Interviewer: The target is DNA polymerase III subunit epsilon from Fokinia: MREIVLDVETSGLNPENGDKIIEIACIEVLDRKTIGQSFHTYVNPNVTISEEAFRIHGISAEFLKQYKEFSKIADEFLAFIEDSVLVIHNAKFDIKFLNHELGQMPNKVQLSYDRVIDTLQIARAKYPGAQNSLDALCKRFSISLDEREKHGALIDVTLLARVFMNMMAPTQNEIFLTRTVRPETSIDAYNVTEIALSEEEKQKHIALIEKLNLNLWQIK

The starting minibinder is: SKEEARRIYNQAVPAYKYFKGLYVLAIRQYYFDGNLSEENRETLAELIEFYRPVLRRLQPRIDYYKNQ

Backbone model:
């Protein structure tokens, strides 16, 4: 069974007011025990970002201008999710934005709510009277929240996938990760470390990489 | 100058993408790899904490110099 954990970040709270998606993240969950491929992109909304939205996600309009608009990534997104069940925390928000953006496209594809598992609704049924935000559920399941600062959609879907597996398969102790392709780097690693890192940071980074005995971390 | 700002911007964007890729990899392995040694788990946690401030430092640089 293929399920897609999904989260979006937006430029504001209401797509009818011109607010737009600025980030989409998806993680594939297979048989509620294996983490598959992911889809992640920022989206150029071509609108201003409210102070409230910026406070939540920390993403500027200028940063987003380097990315494609929703219409340019929609086909890749739809190809990734296919006809799979979508797993979303407080799903009405995300589906409202997704369907608004999709509805502006020529094919007018719409995501049916019938294919959606709303993890907030599940949590409210399992833990009545409790706080059931993603952060609260992470605390309940002892999932690390290494910081209190804003999380992007990719981190949020990672946390939500873990929460979802804990709620739906609580006796499952093993989570399998499919082999991931090493991140594409057309970039000279020496040049970017020289630009971005102090000498102390470069030495610390090298030491951490050398200490880490995992194939995907063998950086030349 | 506008030329210098464009150069800094053109350097900061690839750096952000590179370290974001490593940050995402570290997070995926930390949270989902069930076969991590304790030593590898601790090292991944340190990498996550290493990349976070690097990415935060790069984001304002992109924002500032794109508009110059």
């Amino acid at each position: 069974m293929r399920e897609i954990v999904l989260d979006v970040e937006t430029s504001g709270l209401n797509p009818e007011n011109g607010d737009k998606i600025i980030e989409i993240a998806c993680i594939e969950v297979l048989d509620r025990k294996t983490i598959g491929q992911s889809f992640h992109t920022y989206v150029n909304p071509n609108v201003t970002i409210s102070e409230e939205a910026f406070r939540i996600h920390g993403i500027s309009a200028e940063f987003l201008k380097q990315y494609k608009e929703f219409s340019k990534i929609a086909d890749e997104f739809l190809a990734f999710i296919e006809d799979s069940v979508l797993v979303i925390h407080n799903a009405k928000f995300d589906i409202k934005f997704l369907n608004h953006e999709l509805g502006q496209m020529p094919n007018k594809v719409q995501l049916s709510y019938d294919r959606v598992i709303d993890t907030l609704q599940i949590a409210r049924a399992k833990y009545p009277g409790a706080q059931n935000s993603l952060d609260a559920l992470c605390k309940r399941f002892s999932i690390s929240l290494d910081e209190r600062e804003k999380h992007g959609a990719l981190i949020d879907v990672t946390l939500l996938a873990r929460v979802f597996m804990n709620m739906m398969a609580p006796t499952q102790n093993e989570i399998f990760l499919t082999r991931t392709v090493r991140p594409e780097t057309s970039i000279d690693a020496y040049n970017v470390t020289e630009i971005a890192l102090s000498e102390e940071e470069k030495q610390k980074h090298i030491a951490l990489i050398e200490k880490l005995n995992l194939n995907l971390w063998q950086i030349k | 100058s506008k030329e210098e700002a464009r150069r800094i911007y053109n350097q900061a964007v690839p750096a952000y993408k590179y370290f974001k890729g490593l940050y995402v990899l570290a997070i995926r392995q930390y949270y989902f790899d069930g076969n991590l040694s304790e030593e590898n788990r601790e090292t991944l946690a340190e990498l996550i904490e290493f990349y976070r401030p690097v990415l935060r430092r790069l984001q304002p640089r992109i924002d500032y110099y794109k508009n110059q």

Designer: All structures and outcomes here are computed predictions, with no measurements behind them.

Interviewer: So if I introduce G34P, does binding go down?

Designer: No, it is predicted to hold steady. Neither glycine nor proline makes a lasting target contact from this binder loop. The starting design remains the current lead.

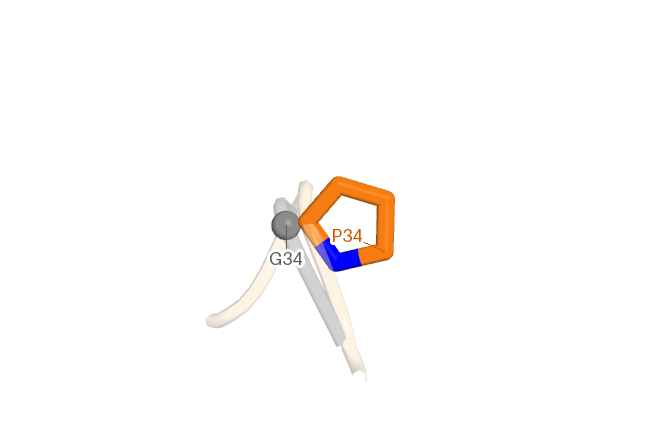
G34P, with no target residue near enough to draw; close-ups show old side chains in gray, new ones in orange and target residues in blue. The close-ups each come from a single predicted structure, whose polar contacts are dashed; the text counts only contacts that most of the models share.

Interviewer: Can I order Q29S+R61N without losing binding?

Designer: Yes, predicted binding is about the same. In a shifted pose, serine keeps the glutamine's hydrogen bond to target W217, while position 61 loses only a faint touch on target I195. Neither substitution is kept.

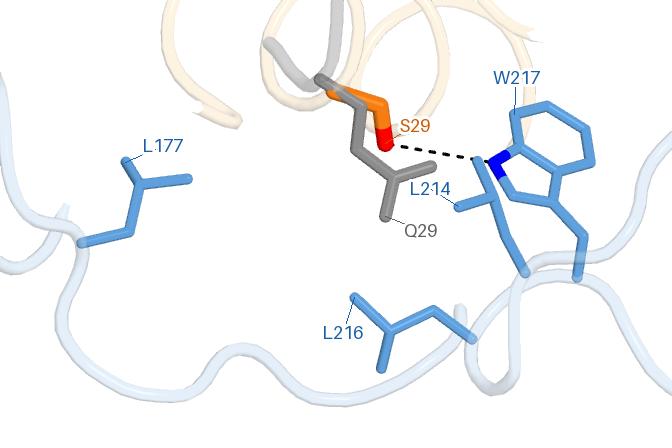
Q29S beside target L177, L214, L216 and W217.

Interviewer: How does the V13L+Y18F candidate fare against the current lead?

Designer: About equally in the predictions, so the lead stays. Position 13 remains off the interface, and phenylalanine rests on target A189 and V192 as tyrosine does, suggesting the hydroxyl is dispensable.

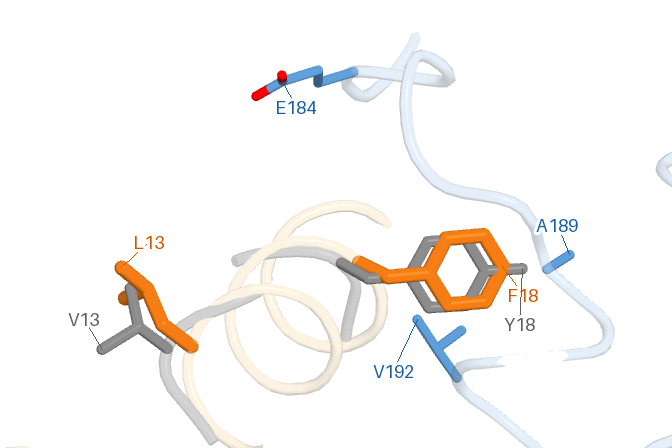
V13L+Y18F, with target E184, A189 and V192.

Interviewer: Is binding impaired by R56K?

Designer: No, it is predicted to be preserved. The arginine's salt bridge to target E149 goes, and the lysine lies against target D83 as the binder repositions. That bridge appears nonessential. The lead is unchanged.

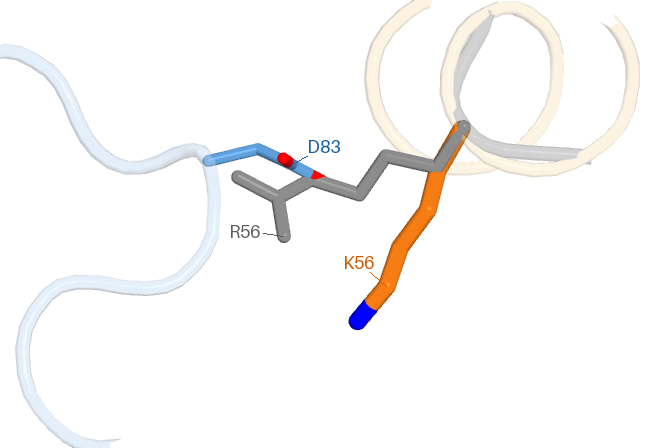
R56K beside target D83.

Interviewer: What's the likely effect of N67K?

Designer: No real change is expected. The pose moves, but neither residue engages the target from this end of the binder's second helix. It is not carried forward.

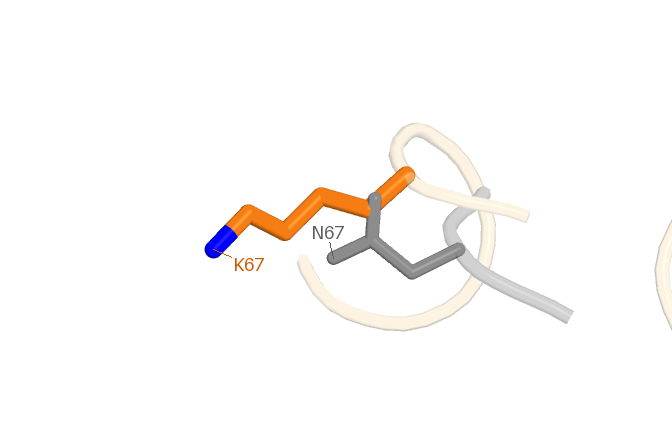
N67K, with no target residue near enough to draw.

Interviewer: How does Q11M+N40Q change affinity?

Designer: It is predicted to raise it, making this the current lead. Methionine keeps the contact with target I195, a greasy partner that plausibly suits it, and adds target N191. The longer Q40 still leans on target L212, but hydrogen-bonds to that residue's backbone instead of N213's. Binder R52 also gains a salt bridge to target D146. Neither substitution can take sole credit.

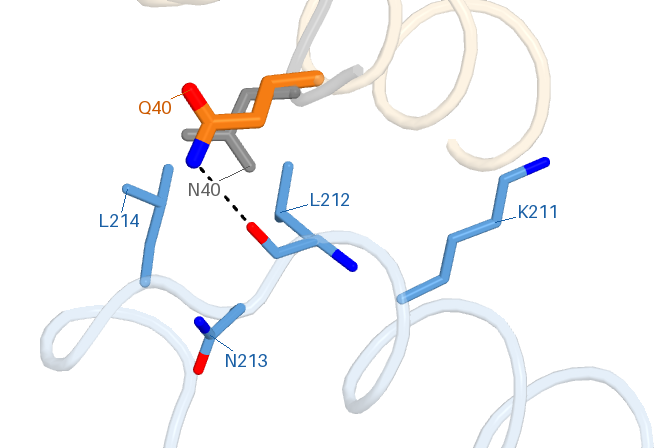
N40Q among target K211, L212, N213 and L214.

Interviewer: If I introduce P14A+G34P+R52Q, does binding go down?

Designer: No, predicted binding goes up, and all three enter the lead. Alanine keeps the contact with target I187 and generally suits a helix better than proline. P34, neutral alone earlier, just grazes target I175. Q52 gives up the bridge to target D146 but removes a positive charge near target R148. A steadier helix or less repulsion could explain the gain.

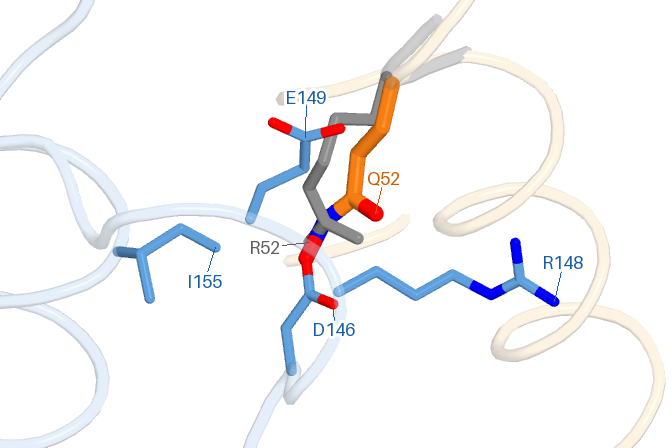
R52Q with target D146, R148, E149 and I155.

Interviewer: Can I order L47M+F50Y without worrying about binding?

Designer: No, predicted binding drops sharply, so the lead stands. Methionine keeps target L208 but trades W217 for L212. Tyrosine hydrogen-bonds to the backbone of target E201 but loses the phenylalanine's contact with L197. Binder A26 also leaves target W217. The new polar bond seems poor compensation for disturbed hydrophobic packing.

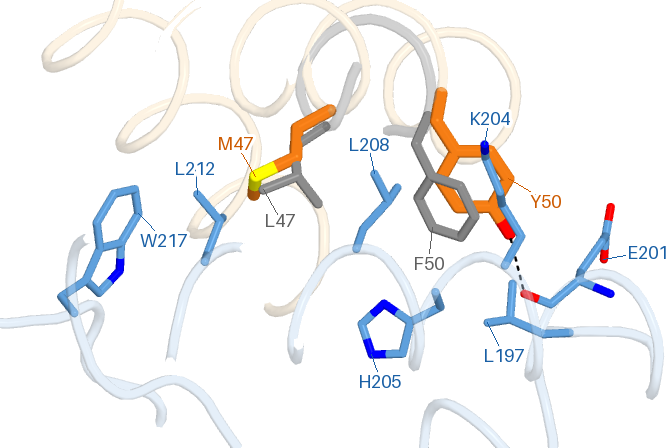
L47M+F50Y with target L197, E201, K204, H205, L208, L212 and W217.

Interviewer: How does P60K compare with the current lead?

Designer: It fares better in the predictions and becomes the lead. Neither residue holds a target contact, so local contacts don't explain this. Removing proline may regularize the second helix. The pose shifts, with binder K20 forming a salt bridge to target D114 and binder V24 settling against that same aspartate.

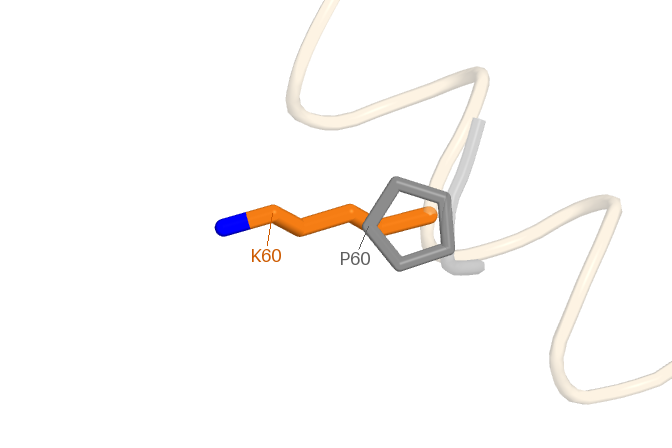
P60K, with no target residue near enough to draw.

Interviewer: Is binding impaired by Y23H+Y51L?

Designer: Yes, severely, according to the prediction. Binder Y23 rests on target R115, while binder Y51 hydrogen-bonds to target H205 and lies against H205 and W217. Their smaller replacements hold none of these contacts, perhaps for lack of reach. Both tyrosines stay.

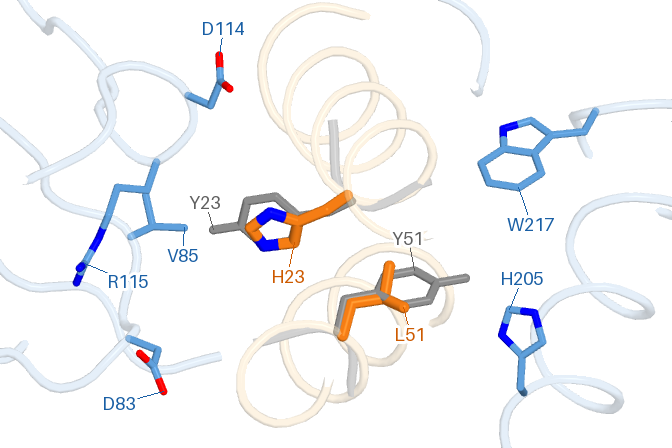
Y23H+Y51L with target D83, V85, D114, R115, H205 and W217.

Interviewer: What's the likely effect of F50M+Y51F+Q52M?

Designer: A large predicted loss, so none is kept. M50 retains target K204 and H205 but loses L197 and E201. F51 preserves the ring contacts but has no hydroxyl to bond with target H205. Position 52 exchanges its backbone hydrogen bond to target D83 for packing on M1 and R32. The binder shifts and loses its bridge to target D114, so several losses may add up.

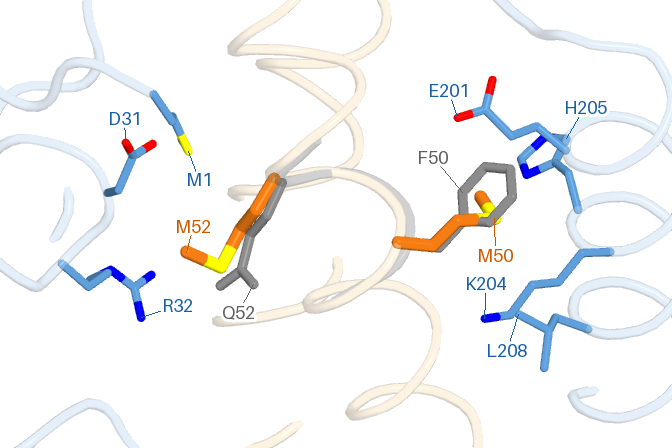
F50M+Q52M with target M1, R32, E201, K204, H205 and L208.

Interviewer: How does A14P+Q40H+Y51H change affinity?

Designer: It is predicted to lower it greatly. The restored proline only brushes target I187 and V192. H40 lies on target L216, abandoning the backbone bond to L212, and H51 scarcely reaches target H205. The pose moves too. Histidine seems a poor stand-in for tyrosine, though its share is uncertain. The lead holds.

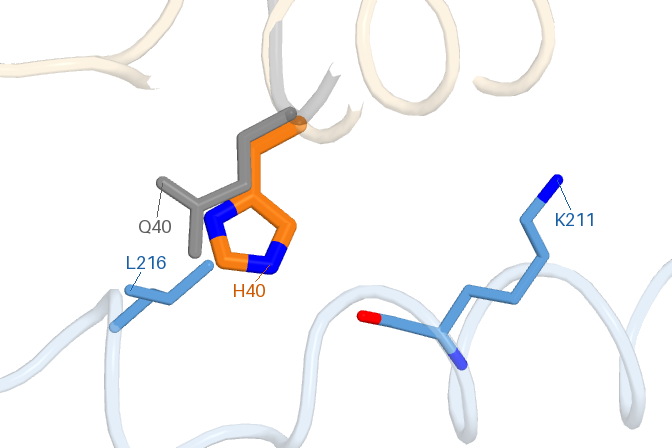
Q40H beside target K211 and L216.

Interviewer: If I introduce L25I+E49R+R61Y, does binding go down?

Designer: Yes, predicted binding drops, and the lead is unchanged. Isoleucine keeps target W217 but swaps L216 for P183. In the lead, binder E49 and R61 hydrogen-bond to the backbones of target R2 and I195, respectively. Their replacements make neither bond and little or no contact, which may loosen the interface.

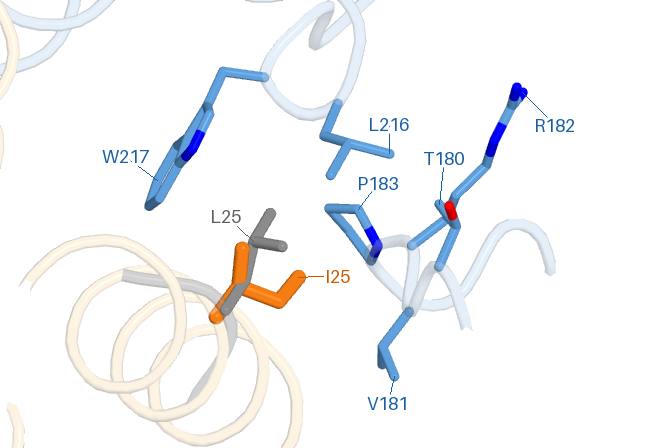
L25I with target T180, V181, R182, P183, L216 and W217.

Interviewer: Can I order K20N+T43D+Y51M without losing binding?

Designer: No, expect much weaker binding. Neutral asparagine cannot keep the salt bridge to target D114, and M51 loses the tyrosine's hold on target H205 and W217. D43 gains a bridge to target K211 but leaves L208. In the shifted pose, that new charge pair apparently cannot offset the losses. None is adopted.

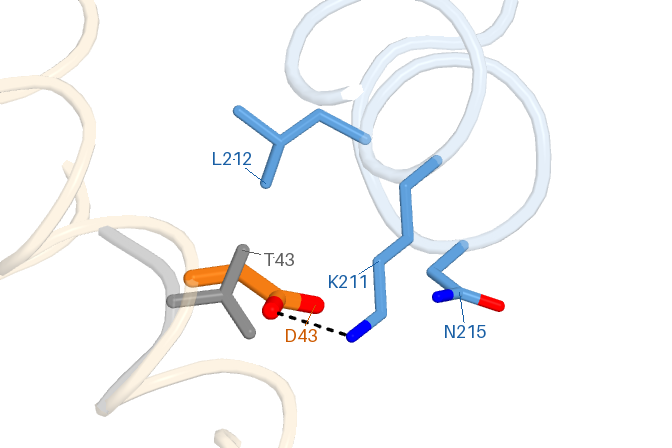
T43D with target K211, L212 and N215.

Interviewer: How does Q40E+E49P+P53E fare against the current lead?

Designer: Far worse in the predictions, so it is set aside. E40 still touches target L212, but lacks the amide that can donate a hydrogen bond to its backbone. P49 loses target M1 and R2 and may bend the helix. Position 53 loses only a marginal contact with target D83. The binder also slides away from target D114.

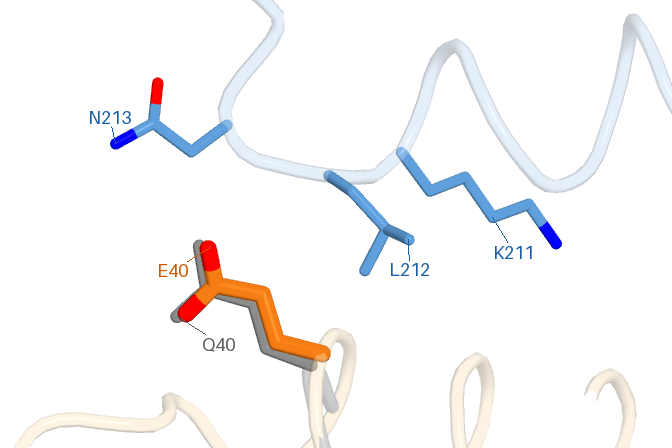
Q40E with target K211, L212 and N213.

Interviewer: Is binding impaired by M11L+Y31W+E46V?

Designer: Yes, it is predicted to be heavily impaired. L11 and V46 keep their target partners, I195 and L208. Binder Y31, however, nestles among target M1, V85, I117, F164 and M168 and hydrogen-bonds to E3. With tryptophan, the pose changes and the ring lands by target I143, S144, L159 and R162. It may be too bulky for the tyrosine's site, though it isn't tested alone. The lead stays.

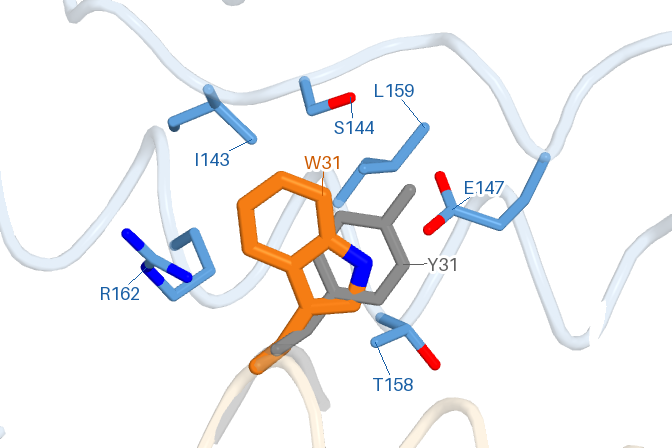
Y31W with target I143, S144, E147, T158, L159 and R162.

Interviewer: What's the likely effect of A26P?

Designer: A large predicted loss, with no reliable bound arrangement to inspect. The alanine sits against target W217 from within the binder's first helix. Proline cannot donate the backbone hydrogen bond a helix needs, so it may distort this stretch. Alanine stays.

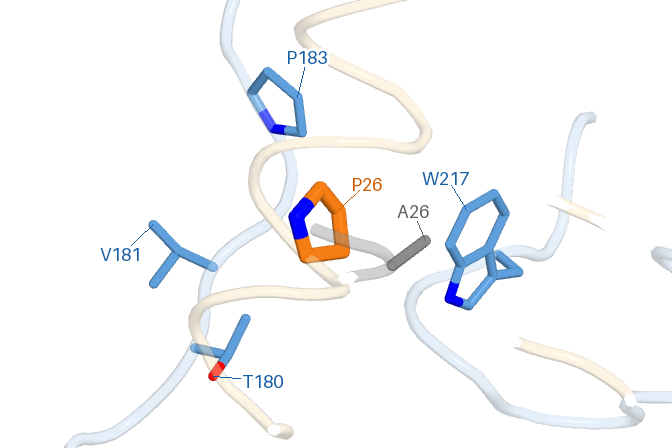
A26P laid onto the current lead's pose, with target T180, V181, P183 and W217.

Interviewer: How does A15G+R57Q change affinity?

Designer: It is predicted to lower it, so neither is kept. Without alanine's methyl group, position 15 loses target I195 and hardly meets V192. Glutamine loses both the arginine's salt bridge to target E201 and its backbone hydrogen bond to A196. Either substitution could contribute.

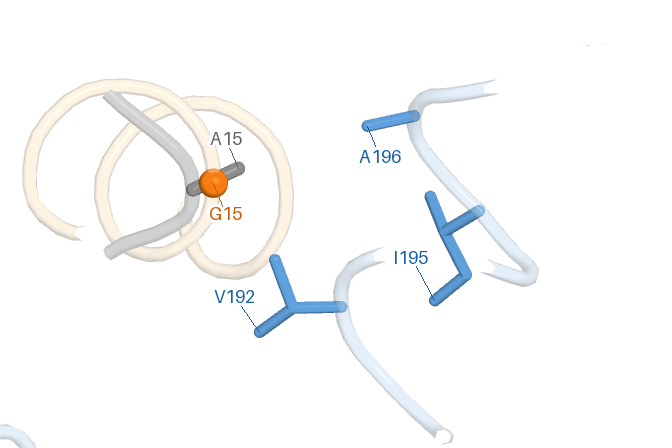
A15G with target V192, I195 and A196.

Interviewer: Which design comes out best overall?

Designer: The one carrying Q11M+P14A+G34P+N40Q+R52Q+P60K, which has a confidently modelled interface and is predicted to bind far better than the start: SKEEARRIYNMAVAAYKYFKGLYVLAIRQYYFDPNLSEEQRETLAELIEFYQPVLRRLQKRIDYYKNQ

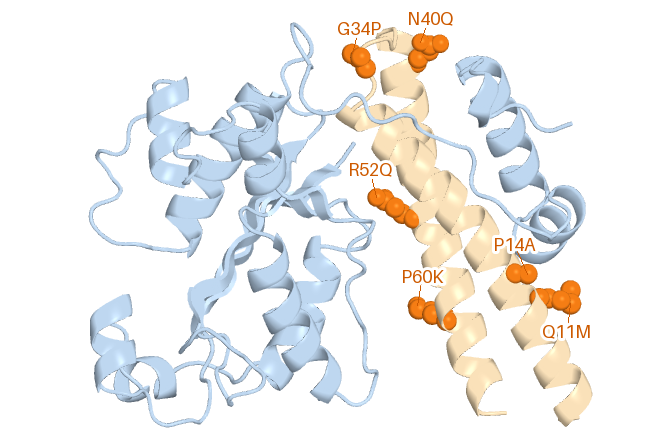
The final complex, with the target pale blue, the binder pale orange and side chains that differ from the start as orange spheres.

Interviewer: What does this target want from a binder?

Designer: The predictions favor two well-formed helices with closely fitted hydrophobic side chains. Binder L22, L25, A26, L44 and L47 gather around target W217, while M11, A15, Y18 and F19 cover the target stretch from A189 to L197. They favor phenylalanine at 50, reaching target L197, and tyrosines at 31 and 51, whose rings pack and whose hydroxyls can bond to target E3 and H205. Every candidate replacing Y51 is predicted to be far worse, although each carries other substitutions.

Among polar contacts, they favor positive side chains at binder 20 and 57, opposite target D114 and E201, and backbone hydrogen bonds from binder Q40, E49, Q52 and R61. They argue against proline at 26 and, less directly, at 14, 49 and 60, though the loop tolerates it at 34. Since most substitutions come in groups, the remaining cautions are tentative: avoid enlarging Y31, shrinking A15 or sacrificing hydrophobic packing for a new polar contact.